The starting design was a 65-residue minibinder of two helices joined by a loop, set against a cyclic nucleotide-binding domain-containing protein from the Terrabacteria group.

Target sequence: MEAPTASFVDTLARLSLFADLTHPQLEAVAHSFGEEVFAEGQRVIRQDVTGGGFHVILDGEAQVVIDGQERARLTRGDFFGEIALLTDEVPTADVIATSLLRCMIIPDHELKAFLLKQPSVMYRMLQIEARRLRAANVWNS

Starting design: MSRSRRRLRRRRRQRIKALRIMLSWFSRVKKDGKGISPTNKKYFKDFKKEVKEAIEEAKEEEKKE

In silico complex, binder last:
């Protein structure tokens, strides 16, 4: 068994998405899911292609791109890849790393079970998604 | 241009669908308090109304397009 690093757990603890988790719960999340690093310019989510996974940004930046145009920027604490997974549809945008990008990844088939087990995370996601919907056309990209 | 606009509308509709799915899951979660503090429980009830309002506002905006 490989214990998660203190750096990984500490990073998760700082994110608003996980603000209501206890330290043991954060350790469980860090133990259950891995992290991955993407190079600047790397396409992390591909428009019209399923199977990217749910990503939570631990460090770095990414952009949401539709048909070659940047529609949003994502930074530490933001998440992406959830809409297509939740709806069982294909992504409508690319997500491209604009720096060295480090993410925690939850595989496609594990997201529902995770959210049901951690309803505080689901609450925070609902909160963020509602705000994105109300932000006029900016977040509808 | 119109292709990008259609994708933006599709993305908005997907977000509405995802919100409805998560809200339905969250409504069925048994109250045990582990992941939701007492303060968050109070805000959650008001929050459900807010989520529904955001959805209706987005649908109204789409009709204007």
């Amino acid at each position: 068994m490989e214990a998660p690093t203190a750096s990984f757990v500490d990073t998760l603890a700082r994110l608003s998405l996980f603000a209501d988790l206890t330290h043991p719960q954060l350790e469980a999340v860090a133990h259950s899911f891995g992290e991955e690093v993407f190079a600047e310019g790397q396409r992390v989510i591909r428009q019209d292609v399923t199977g990217g996974g749910f990503h939570v940004i631990l460090d770095g930046e990414a952009q949401v791109v539709i048909d070659g145009q940047e529609r949003a920027r994502l930074t530490r604490g933001d998440f992406f890849g959830e809409i297509a997974l939740l709806t069982d549809e294909v992504p409508t945008a690319d997500v491209i790393a604009t720096s060295l990008l480090r993410c925690m990844i939850i595989p496609d088939h594990e997201l529902k079970a995770f959210l049901l087990k951690q309803p505080s995370v689901m609450y925070r996601m609902l909160q963020i998604e509602a705000r994105r919907l109300r932000a006029a056309n900016v977040w509808n990209s | 241009m119109s292709r990008s606009r259609r994708r933006l509308r599709r993305r908005r509709r997907q977000r509405i669908k995802a919100l409805r799915i998560m809200l339905s899951w969250f409504s069925r979660v048994k109250k045990d308090g582990k992941g939701i503090s007492p303060t968050n429980k109070k805000y959650f009830k008001d929050f459900k109304k807010e989520v529904k309002e955001a959805i209706e506002e987005a649908k109204e905006e789409e009709k204007k397009e």

The binder's first helix made most of the contacts, with basic residues meeting target D48, D67, E89 and E129, and L19, M22, W25 and F26 covering a hydrophobic surface around target L86, M122 and L126. The second helix lay along the target from Y123 to R134. Every structure here was predicted, and every binding outcome was inferred from those models without measurement.

The first round, E53D with A54F, was a predicted regression from the starting design. The phenylalanine leaned on target L133 and R134 but lost alanine's contact with A130, while the shortened acid at 53 no longer grazed R134.

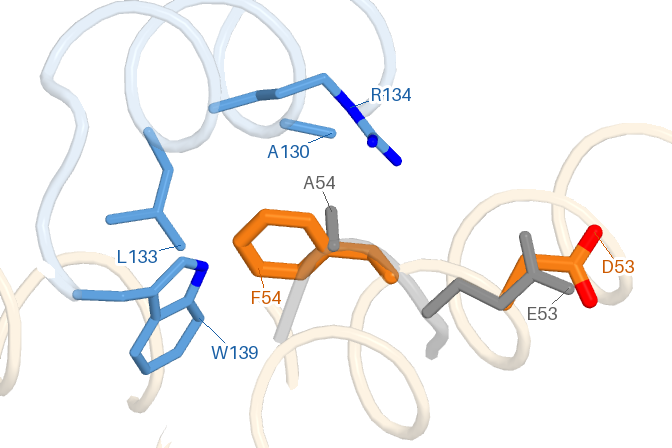
A54F and E53D near target A130, L133, R134 and W139, with old side chains gray, new ones orange and target residues blue. Throughout, dashed lines are the polar contacts of just the one model drawn; a bond that most other predictions lack is treated as absent in the text.

Under R15W and I21S, the modelled interface became weaker. Tryptophan removed a positive charge from beside target R132, but replaced the salt bridge to target E129 with a hydrogen bond. Position 21 was marginal either way, so the lost charge pair may have mattered more.

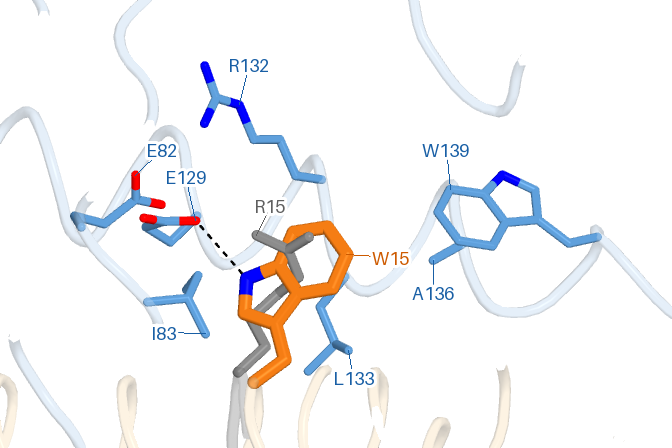
R15W among target I83, E129, R132, L133 and A136.

R7K with F26L did essentially nothing to predicted binding. Lysine kept the salt bridge to target D67 but not to D48. Leucine retained only target M122, where phenylalanine had also reached P119, Y123 and L126, suggesting that the ring was dispensable.

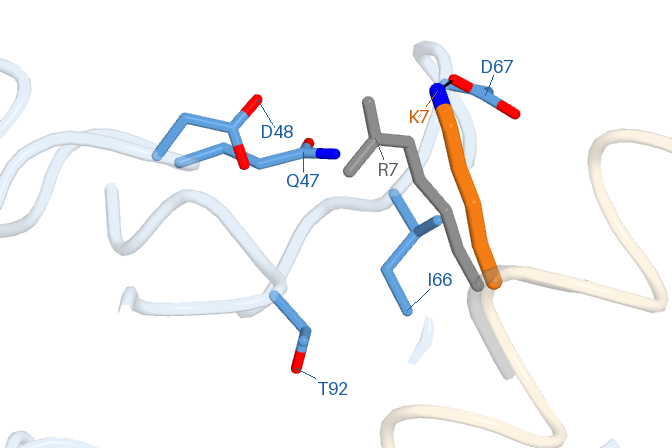
R7K near target Q47, D48, I66 and D67.

G35A with V51A was computed to be a probable wash. The new loop alanine only brushed target P119, and position 51 stayed at the fringe of target A130.

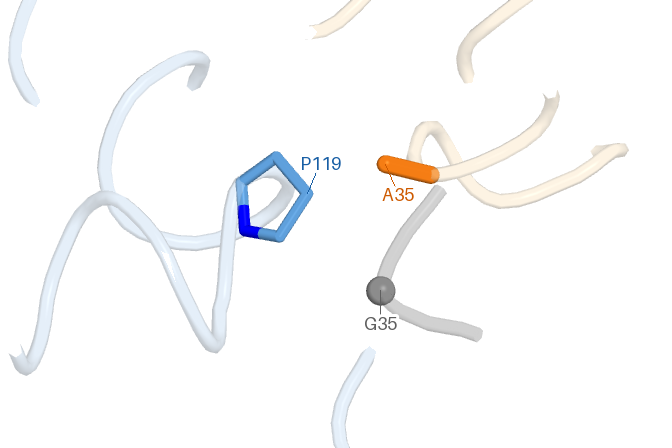
G35A beside target P119, with the old binder laid onto the new pose.

N40G with E50Q brought no predicted change from the best design so far. Glycine gave up faint contacts with target D20 and Y123, while position 50, charged or neutral, scarcely reached target R134.

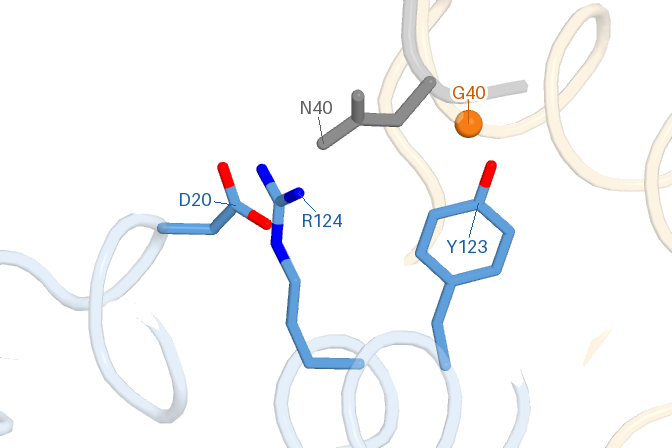
N40G near target D20, Y123 and R124.

With F47Q and A58P, the interface was expected to weaken. Glutamine hydrogen-bonded to the backbone of target Q127 but left the hydrophobic L126. Proline lost alanine's contact with target L133 and tends to disrupt helices, so either change could have been responsible.

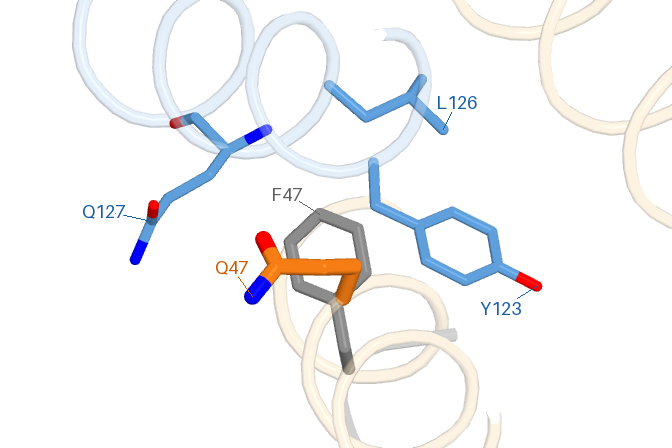
F47Q against target Y123, L126 and Q127.

The Y43L and E53Q variant left computed binding about where it was. Both positions were peripheral: leucine lost tyrosine's slight contact with target Y123, and glutamine skimmed target R134 as glutamate had.

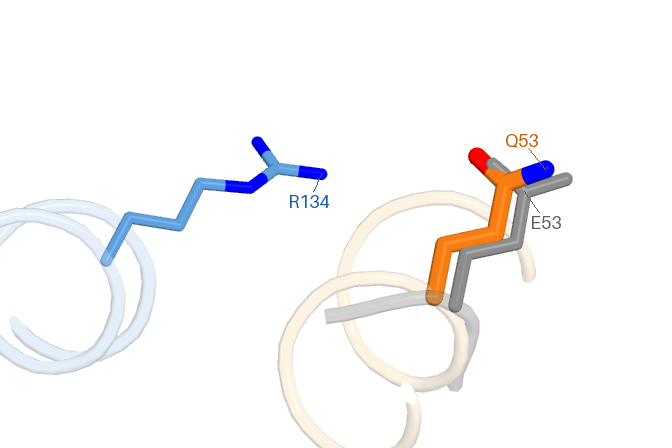
E53Q beside target R134.

F26V with E57A was a probable draw in the models. Valine still met target M122 and Y123. Alanine gave up a salt bridge to target R134, but binder E50 formed one with target R131, perhaps compensating.

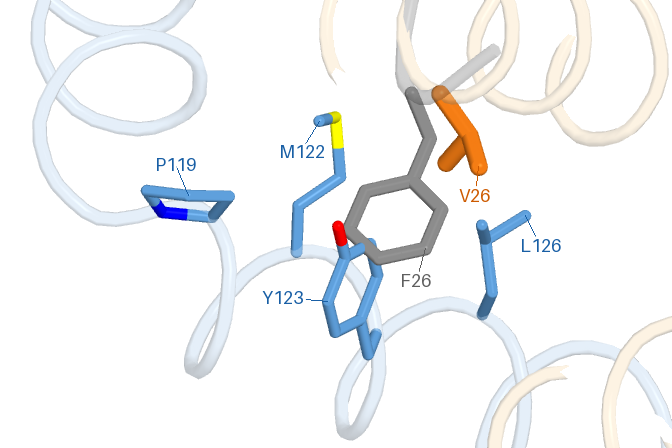
F26V among target P119, M122, Y123 and L126.

F26M with A54D was a predicted improvement, and both changes were carried forward. Flexible, hydrophobic methionine preserved the ring's contacts with target P119, M122, Y123 and L126. Aspartate took over the salt bridge to target R134 from binder E57. An acid plausibly suited that arginine better than alanine or phenylalanine had, although the round did not separate the two changes.

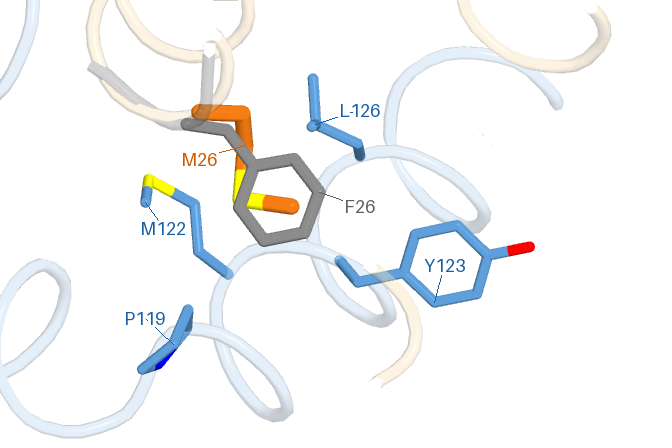
F26M among target P119, M122, Y123 and L126.

Under R7K and E65N, the predicted interface was weaker than in the new best design so far. Lysine again lost target Q47 and D48, while position 65 made no lasting contact. Since R7K had been tolerated earlier, the contacts did not fully explain this result.

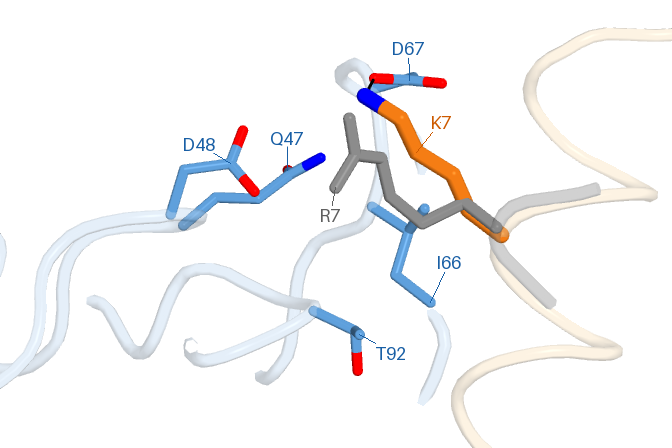
R7K near target Q47, D48, I66, D67 and T92.

L23Y with I55V greatly reduced predicted binding. Binder L23 had been resting on target L126, which tyrosine hardly reached, whereas position 55 lost only a glancing contact with target L133. A bulky ring may have fitted poorly in leucine's place.

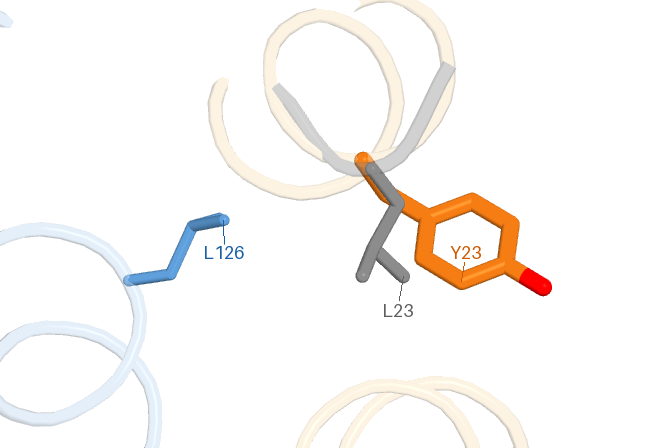
L23Y beside target L126.

M26K with E65S was a severe impairment in the models. Lysine hydrogen-bonded to target Y123 but abandoned P119, M122 and L126. With position 65 still off the interface, the likelier cause was a charge introduced at a hydrophobic patch.

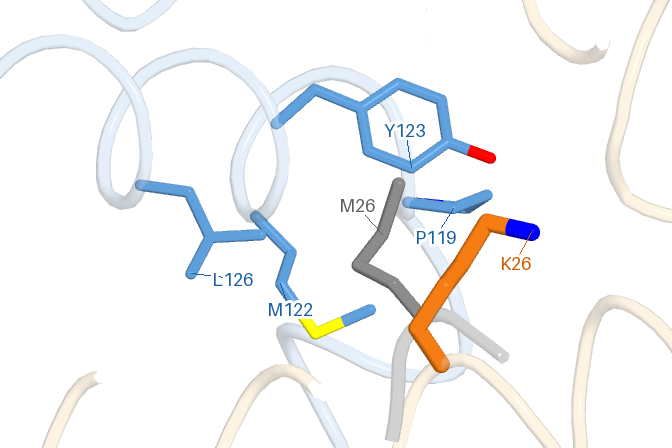
M26K among target P119, M122, Y123 and L126.

S4D with L23W was a large predicted regression. Aspartate, like serine, only grazed target D67 and R71. Tryptophan lost most of leucine's contact with target L126, as tyrosine had, reinforcing the inference that large aromatics did not suit position 23.

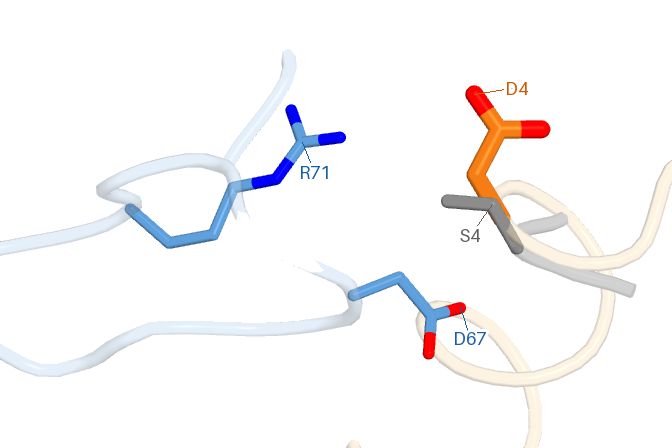
S4D near target D67 and R71.

Under R12Y and M26W, the computed interface became far weaker. Tyrosine exchanged arginine's contact with target N140 for L133, A136 and N137, and tryptophan met the same partners as methionine. Crowding was possible, but the contacts alone did not account for the decline.

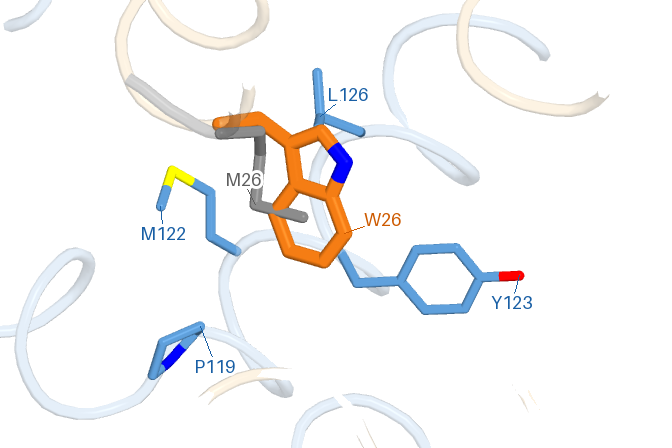
M26W among target P119, M122, Y123 and L126.

The N40Q and F47L variant improved predicted binding, and both changes were kept. Where asparagine had made no stable contact, the longer glutamine lay against target Y123 and hydrogen-bonded to target D20 and the backbone of S120. Binder G35 also gained a backbone hydrogen bond to target S120. Leucine preserved phenylalanine's contacts with target Y123, L126 and Q127. The new polar bonds offered a plausible explanation, though neither change was tested alone.

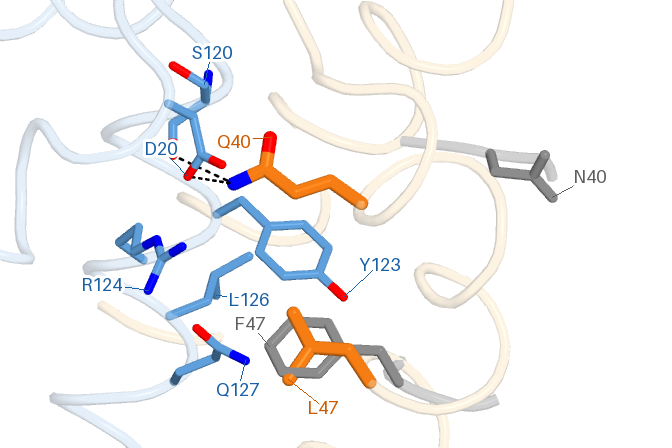
F47L and N40Q with target D20, S120, Y123, L126 and Q127.

K17S with L47A was modelled as a probable impairment relative to that design. Serine lost the salt bridge to target E89, and alanine fell short of target L126 and Q127. The hydrogen bonds from binder G35 to target S120 and from binder Q40 to target D20 also disappeared.

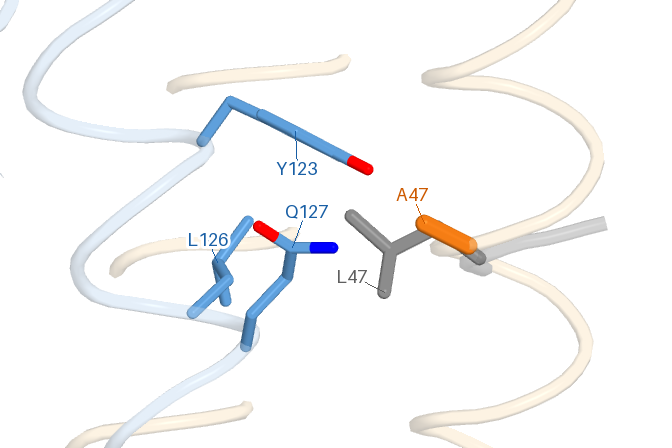
L47A against target Y123, L126 and Q127.

R7T with R11A gave no predicted change from the best design so far. Threonine traded salt bridges with target D48 and D67 for a hydrogen bond to D67, and alanine touched target T92 without arginine's hydrogen bond. Binder R10 now paired with target D48, possibly offsetting the losses.

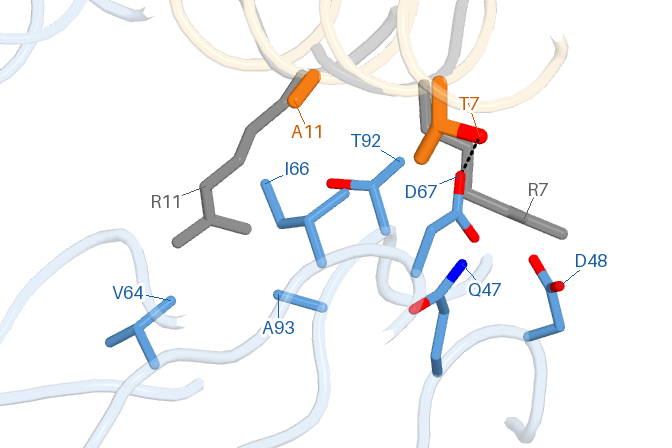
R7T and R11A near target Q47, D48, I66, D67 and T92.

With A18R and E65G, the interface was predicted to become much weaker. Alanine had nestled against target L86; arginine instead reached T87, T92 and L133, the binder shifted, and its R7 lost the salt bridge to target D48. As position 65 remained free, this suggested too little room for a long, charged side chain at 18.

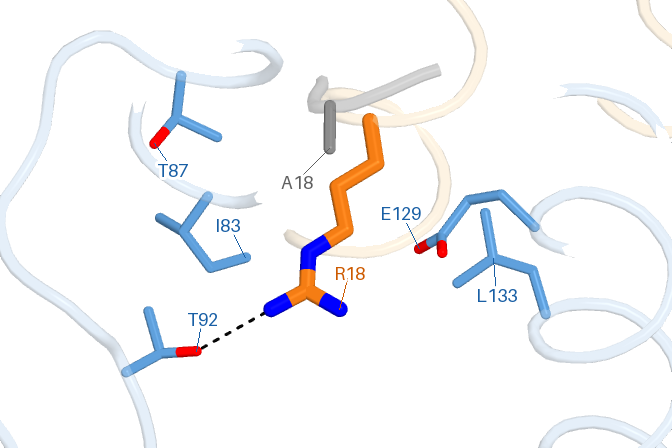
A18R near target T87, T92 and L133, with the old binder laid onto the new pose.

L8E with F44L had essentially no effect on expected binding. Glutamate added a salt bridge to target R71, and leucine maintained the contact with target Y123. Any benefit may have been cancelled as binder R11 lost its hydrogen bond to target T92 and binder L19 left target L133.

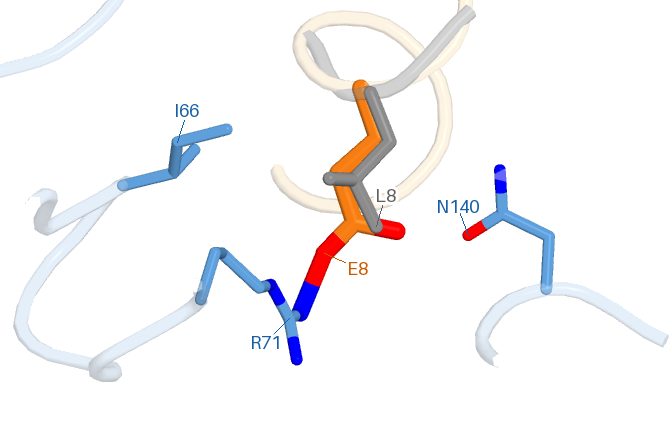
L8E near target I66, R71 and N140.

The best design overall carried F26M, N40Q, F47L and A54D. It was predicted to bind far better than the start, with a confidently modelled interface.

Final design: MSRSRRRLRRRRRQRIKALRIMLSWMSRVKKDGKGISPTQKKYFKDLKKEVKEDIEEAKEEEKKE

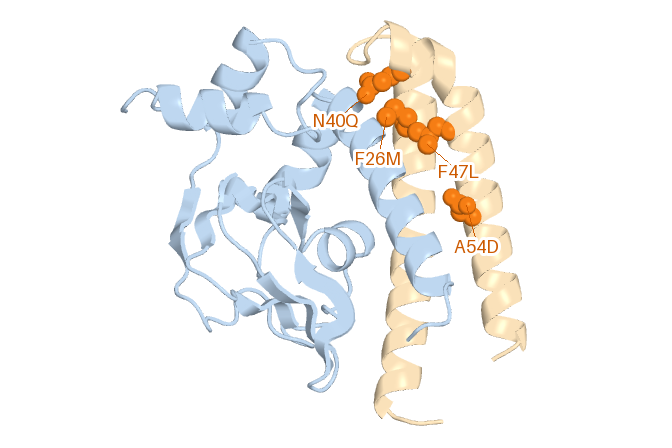
The final complex, with the target pale blue, the binder pale orange and side chains that differ from the start as orange spheres.

For this target, the predictions favored a hydrophobic core of binder L19, M22, L23, W25, M26 and L47 over target L86, P119, M122, Y123 and L126, with a small residue at binder position 18. Around it they favored complementary polar groups: binder R15 and K17 facing target E129 and E89, an acid at 54 facing target R134, and glutamine at 40 reaching target D20 and S120. Binder positions 7, 8 and 11 appeared more forgiving, although results at 7 were mixed.

Because the changes came in pairs, individual preferences remained inferences. The models favored keeping the basic residues at 15 and 17 and avoiding arginine at 18, large aromatics at 23, lysine or tryptophan at 26, a polar or very small side chain at 47, and phenylalanine at 54.